The target was citrate lyase ACP from a Spirochaetota bacterium.

Target sequence: MVEEPGFLLFPAWSCSVMEVSAGFMTKQDALVRFSDENCTLQLEVRSSVSGLFGKAVRKAAGEELSRLNVINGRVWIEDNHALDFVIRARIQAVVMEMREAGCKV

Starting nanobody, numbered sequentially along its chain: EVQLQASGGGLVQAGGSLRLSCAASGSIDDDYILAWYRQSPGKERELVAKSFDKYKNYADSVKGRFTISNDAAKNTVDLQMNSLKPEDTAVYYCNANRFILRDDDDDGYDVWGQGTQVTVSS

The predicted pose of the binder on its target:
């Protein structure tokens, strides 16, 4: 069991360091976390399945982040057999939520 | 491990063109994000362009003027800069970033080349 990192809560107009998440570690889902850290875009993937599926998750996430024009921040994915479209949907959700909050990602 | 060497900077008149090149010491596959950043004095380093597989993204300030491209035969990432403006004056850095995959013990990495100065005179 991994403790969830603290959600840093700032005033609604502030985006200094914010973390959002989508999805769960339940079967056929993935927990995606996104932080607007001032860094080059970083992505870390951990999958509950073999390395072949992990590479597919990394590729899908990288492609979705590129499609959405995400240029910075840190993304964590904990995959539990999520299908490709689920990975992409969770990525889209955290990016959209981060942008709705006014963060430049 | 990949090492990067940037080149092609110099002095150019406004409206002119330059082509920056970033040579990689190791093979670059489609799992790398390849990017060009720039930094002007007193400002934060900013992304100029990035490439991941077939996807290319550009900063709004350079869109339509700059083009990022990969050349697998030369193992380079290039930045073609057209219609240069004085505000494009900066040190340009290339970057290669490989994502982390914990279940394969792929620790990724984030590698930077040396900067190359671009100066655009009016």

Every structure and binding outcome here was predicted by computation, and none was measured in an assay.

The first design changed R to V at position 102 and D to N at position 110, both in CDR3. R102 had lain against the target's E44 and R46, forming a salt bridge with E44, while D110 hydrogen-bonded to the target's T40 and Q42. Relative to the start, predicted affinity was about the same, and neither substitution was kept. V102 still touched E44 and R46 and retained a backbone hydrogen bond with V45, while N110 bonded only to T40. The salt bridge seemed dispensable.

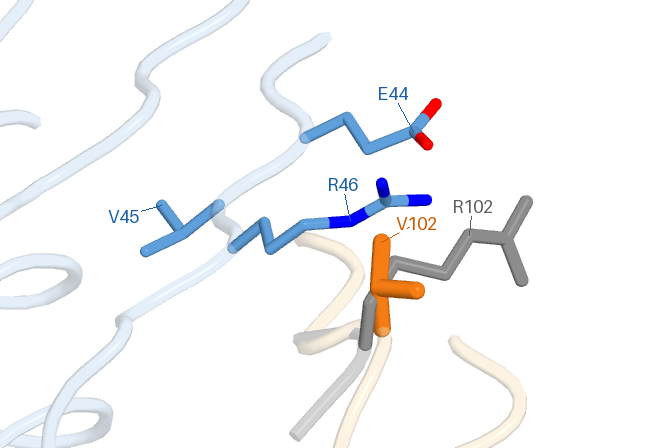
R to V at position 102 beside target E44, V45 and R46, with the old side chain gray, the new one orange and the target blue. Dashes in these pictures mark polar contacts in a single prediction; the discussion ignores those that don't recur across predictions.

The next design combined K to D at position 50, in CDR2, with R to L at position 102. K50 had hydrogen-bonded to the backbone of target V70 and rested against I71. In the model, the pair left the binder far worse at binding, with no reliable placement on the target. Aspartate cannot replace lysine as a donor to a backbone carbonyl, which may have mattered, although the leucine could also have contributed.

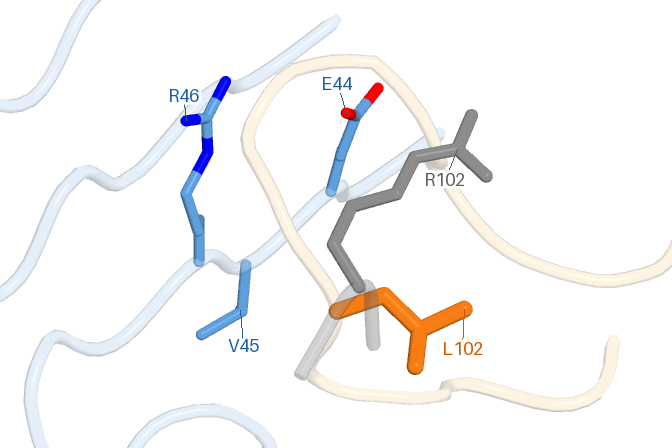
R to L at position 102, overlaid on the earlier pose, with target E44, V45 and R46.

K to V at position 50 was then paired with F to M at position 99. In CDR3, F99 had sat against the target's L41, Q42, L43 and R58, with its backbone hydrogen-bonded to R58. This variant was predicted to lower affinity sharply. The complex could not be modelled with confidence, and either the missing lysine amine or the missing aromatic ring might have been responsible.

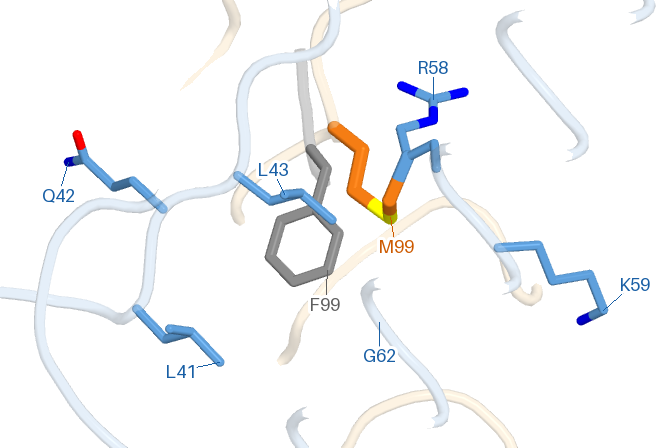
F to M at position 99, with target L41, Q42, L43 and R58.

Another design made I to L at position 33, in CDR1, together with R to V at position 102. I33 had only grazed target L41, and R102 had its salt bridge to target E44. The predicted hold on the target was tighter, and this became the best design so far. L33 now nestled against L41, while V102 kept the backbone bond to V45. Moving the side chain's branch outward plausibly improved the hydrophobic fit at 33, though leucine was never tested without the valine.

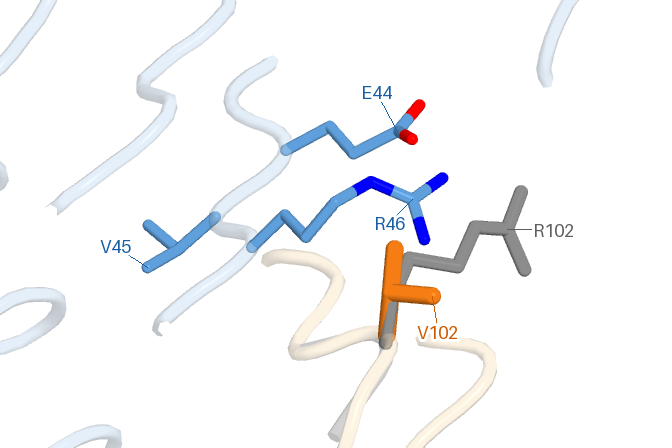
R to V at position 102, with target E44, V45 and R46.

With L33 and V102 carried forward, F to T at position 99 was tried alone. The ring had contacted the target's L41, L43 and R58. Computed affinity fell far below that of the best design so far, and no dependable binding arrangement emerged. This loss belonged to position 99 alone. A small, polar threonine probably could not cover the two leucines and the aliphatic stem of the arginine.

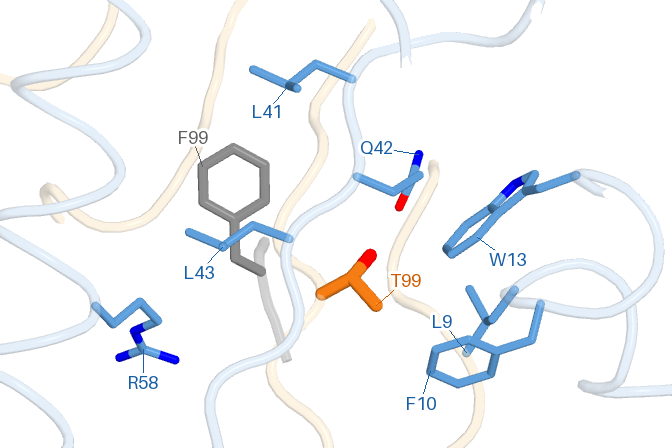
F to T at position 99, overlaid on the earlier pose, with target L41, Q42, L43 and R58.

F to N at position 52 came next, with F to L at position 99. F52, in CDR2, had lain over G62 and E63 on a target helix, and F99 against target L41, L43 and R58. The model made this binder much worse at engaging the target and could not place it with confidence. Glycine leaves a helix surface open to a flat ring, so losing F52 may have hurt, but its effect could not be separated from that of losing F99.

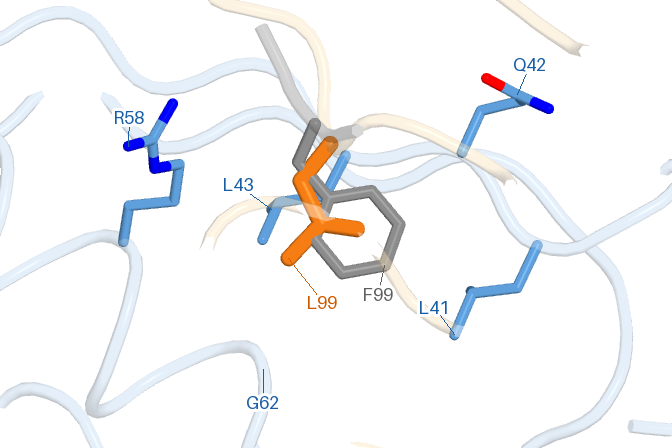
F to L at position 99, overlaid on the earlier pose, with target L41, L43, R58 and G62.

The following design changed L to F at position 33 and D to E at position 53. L33 had touched target L41, while D53, in CDR2, formed a salt bridge with target K59 close to the like-charged E63. The variant was predicted to lower affinity. F33 still met L41, but E53 lost the salt bridge and lay against both K59 and E63. The longer acid may have increased repulsion, and the ring may have been too bulky.

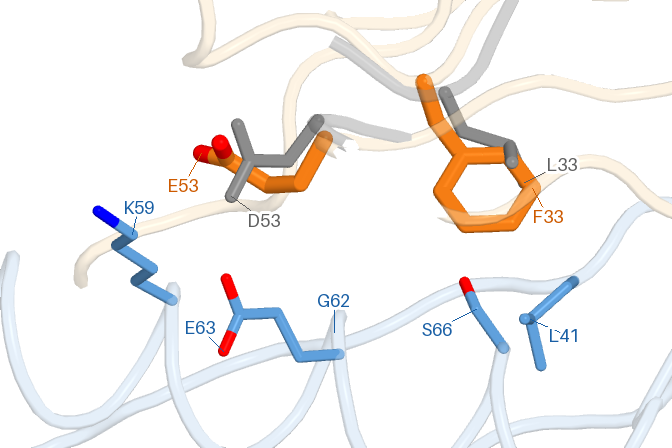
D to E at position 53 and L to F at position 33, with target L41, K59, G62 and E63.

Y to F at position 55 removed a hydroxyl from a CDR2 ring that lay across the target's E63, S66 and R67. The modelled hold stayed about as it was, and tyrosine was retained. F55 touched the same residues, suggesting that the ring supplied the useful contact and the hydroxyl added little.

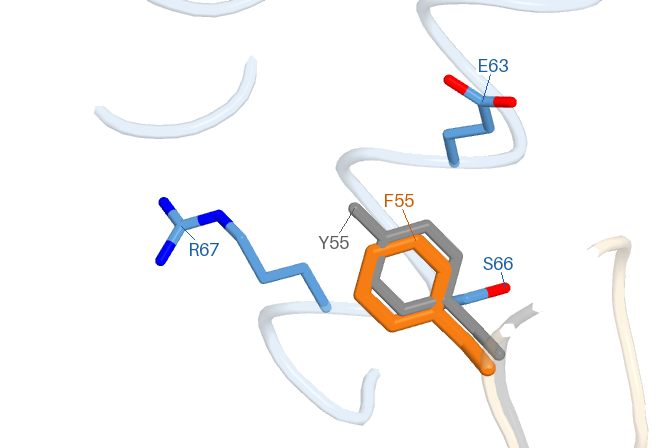
Y to F at position 55, with target E63, S66 and R67.

Further along CDR3, D to V at position 106 accompanied D to T at position 107. D106 had formed a salt bridge with target R58, whereas D107 had no consistent contact. Predicted affinity was neither clearly raised nor lowered, so both aspartates stayed. Neither new residue engaged the target steadily, and the binder's D104 also lost its salt bridge to target K55. These charge pairs apparently contributed little, perhaps because water competed for them.

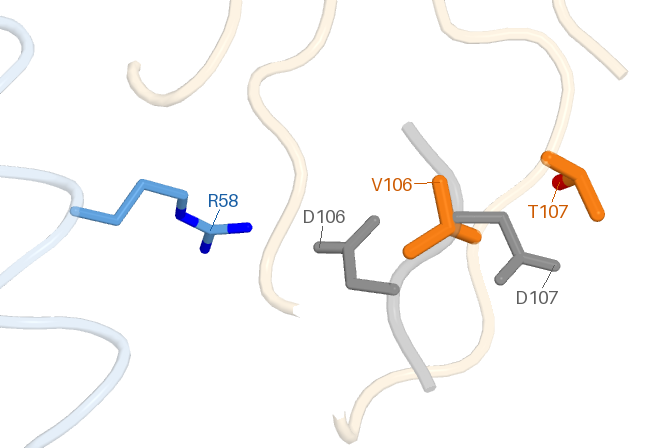
D to V at position 106 and D to T at position 107, with target R58.

The next CDR3 pair was R to F at position 98 and G to R at position 108. R98 had sat near the like-charged R58 of the target, and G108 made no lasting contact. In the model, the binder became worse at binding. F98 lay against R58 and R108 found no steady partner, while the binder's D104 and D110 lost bonds to target K55 and Q42, respectively. Replacing a flexible glycine may have disturbed the loop enough to outweigh any relief of repulsion.

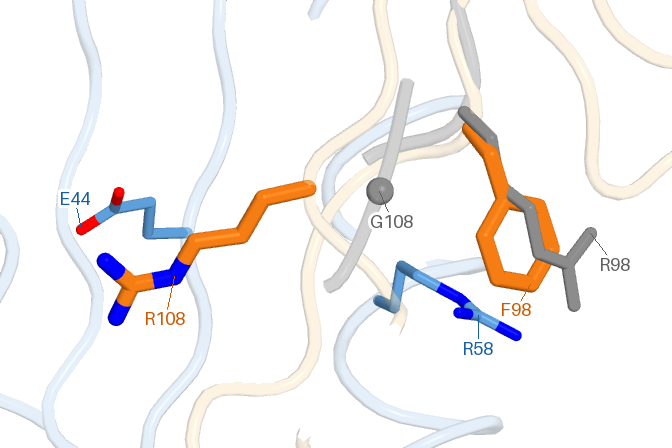
R to F at position 98 and G to R at position 108, with target E44 and R58.

In CDR1, D to N at position 30 was combined with L to Y at position 33. D30 had formed a salt bridge with target K59, and L33 had rested on target L41. This variant was computed to reduce affinity. N30 only brushed K59, and Y33 left L41 for a marginal contact with target I71. Both losses were plausible causes, and both designs with an aromatic residue at 33 had now fared worse than the one with leucine.

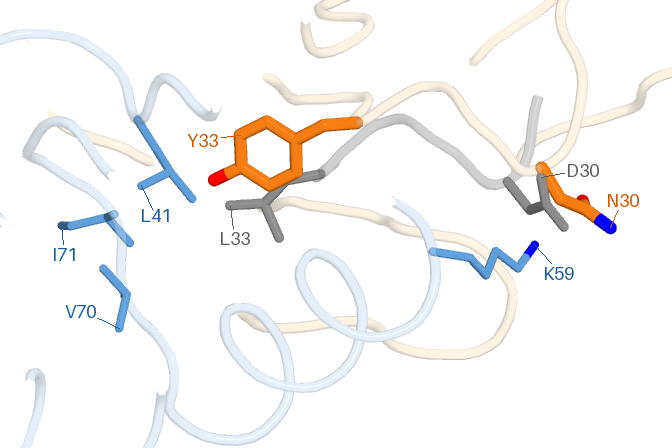
L to Y at position 33 and D to N at position 30, with target L41, K59, V70 and I71.

I to R at position 100 was tried with D to T at position 103. I100 had paired its backbone with L43 and V45 of a target strand, its side chain against E44. D103 had touched target R46 and hydrogen-bonded to the backbone of S47. The predicted grip tightened, making this the best design so far.

R100 preserved the strand pairing and added a salt bridge to E44, which had lacked one since the binder's R102 was replaced. T103 kept its predecessor's contacts and fitted against S47, and the binder's D104 traded target K55 for a hydrogen bond to the backbone of G51. The new charge pair was a likely contributor, but the substitutions were not separated.

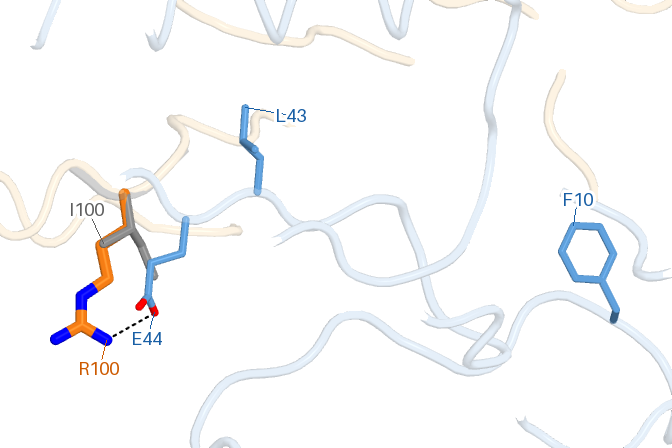
I to R at position 100, with target F10, L43 and E44.

On that background, now including R100 and T103, came D to S at position 53. The aspartate had formed a salt bridge with target K59 while sitting close to E63. Predicted affinity rose, and serine was carried into the best design so far. S53 gave up K59 and instead touched and hydrogen-bonded to E63. Replacing a repulsive neighbor with a small neutral donor was apparently worth more than the salt bridge, consistent with the earlier poor showing of the design containing glutamate here.

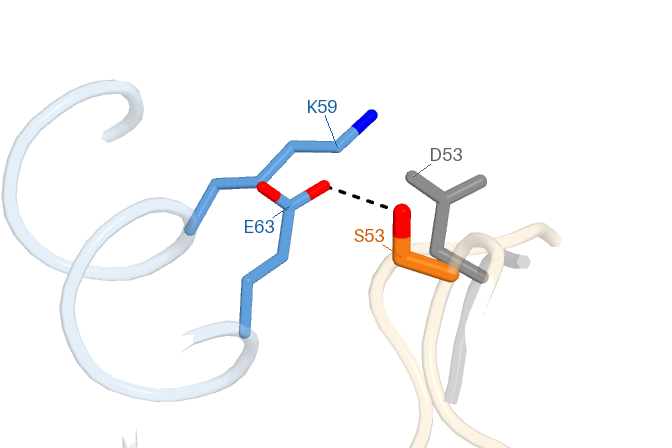
D to S at position 53, with target K59 and E63.

T to S at position 103 followed. The threonine had lain against the target's S47 and S50 and hydrogen-bonded to the S47 backbone. The modelled binder was no better or worse to any clear degree, and threonine stayed. S103 kept only the contact with S47, suggesting that little depended on the other interactions at this position.

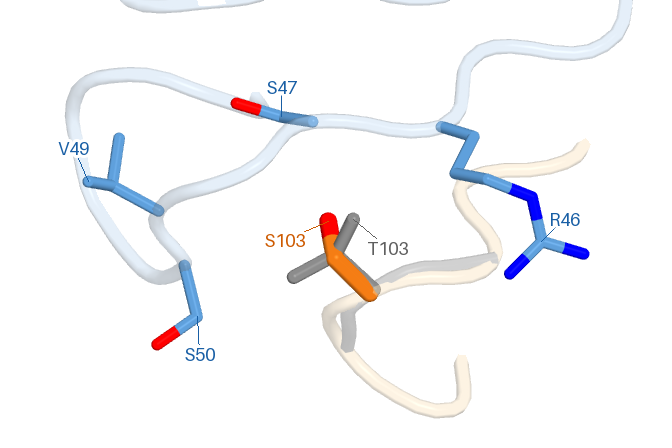
T to S at position 103, with target R46, S47, V49 and S50.

Another design joined D to S at position 31 with F to V at position 99. By now D31, in CDR1, only skimmed the target's R58 and K59, while F99 contacted L41, Q42, L43 and R58. The variant was predicted to weaken binding greatly. S31 stayed marginally near R58. V99 retained L43 and R58, including the backbone hydrogen bond, but lost L41 and Q42. Its shorter reach was the likelier cause, given the result with threonine alone at 99.

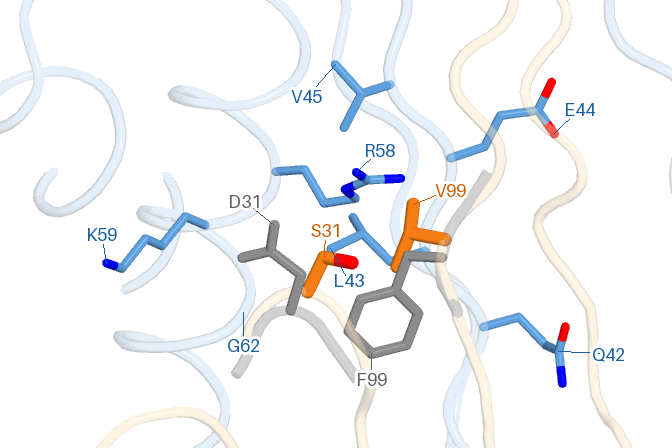
F to V at position 99 and D to S at position 31, with target Q42, L43, R58 and K59.

F to N at position 99 was paired with D to S at position 110. F99 had spanned the target from L41, Q42 and L43 across to R58, and D110 had hydrogen-bonded to T40 and Q42. The computed hold was far looser. N99 kept L43 and R58 but lost L41 and Q42, and S110 made no stable contact. The binder's N97 and W112 also let go of target L41 and T40, respectively, as though this edge of the interface had lifted without the ring and the acid to secure it.

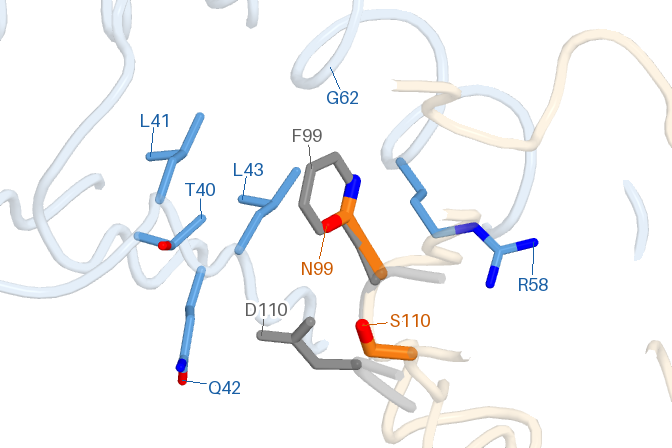
F to N at position 99 and D to S at position 110, with target T40, L41, Q42, L43 and R58.

Y to K at position 55 was combined with L to W at position 101. Y55 had covered the target's E63, S66 and R67, while L101, in CDR3, fitted between V45 on the target's strand and G54, K55 and R58 on its helix. Predicted affinity dropped steeply, and the binder had no trustworthy position on the target. Tryptophan may have been too large for that groove, and the new lysine sacrificed a ring while bringing positive charge near R67.

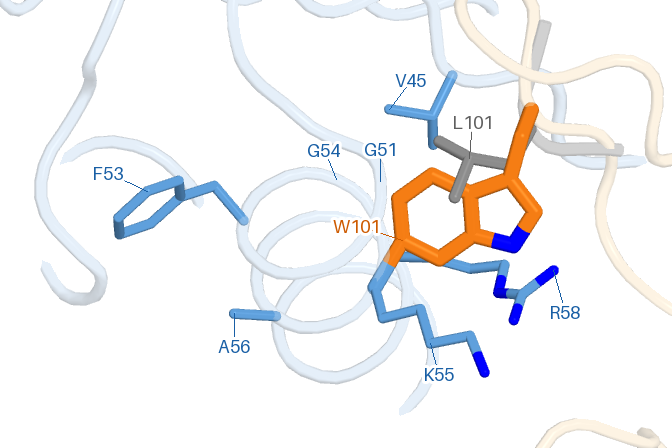
L to W at position 101, with target V45, G54, K55 and R58.

The best design overall therefore carried L33, S53, R100, V102 and T103. It was predicted to bind far better than the starting nanobody, with a confidently modelled interface.

Final sequence: EVQLQASGGGLVQAGGSLRLSCAASGSIDDDYLLAWYRQSPGKERELVAKSFSKYKNYADSVKGRFTISNDAAKNTVDLQMNSLKPEDTAVYYCNANRFRLVTDDDDGYDVWGQGTQVTVSS

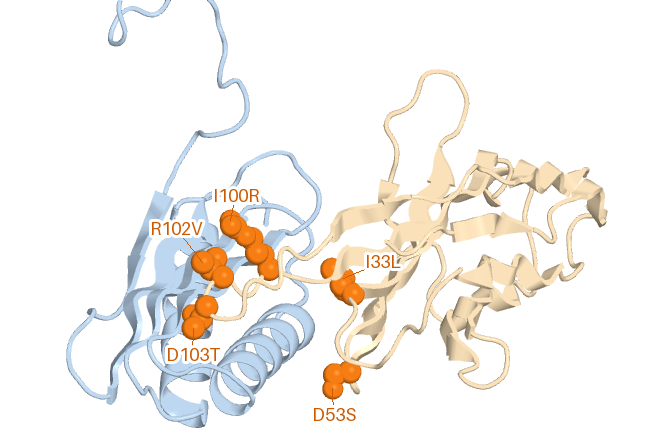
The final complex, with the target pale blue, the binder pale orange and side chains that differ from the start as orange spheres.

Against this target, the predictions favored a CDR3 that paired its backbone, through positions 100 and 102, with the target's L43 and V45 and set hydrophobic side chains between that strand and the neighboring helix. Phenylalanine at 99 was the clearest requirement, since every design replacing it fared far worse. The favored combination also had leucine at 101, arginine at 100 facing target E44, and leucine at 33 against target L41.

In CDR2, the predictions favored a small neutral hydrogen-bond donor at 53 beside target E63 and accepted either tyrosine or phenylalanine at 55. K50, F52 and the binder's CDR1 residue D30 looked worth keeping, although each was changed only alongside another substitution. Positions 102, 103, 106 and 107 allowed more freedom, and several salt bridges appeared expendable. The predictions argued most directly against losing the ring at 99 or placing an acid at 53 and, less certainly, against aromatic bulk at 33 or 101.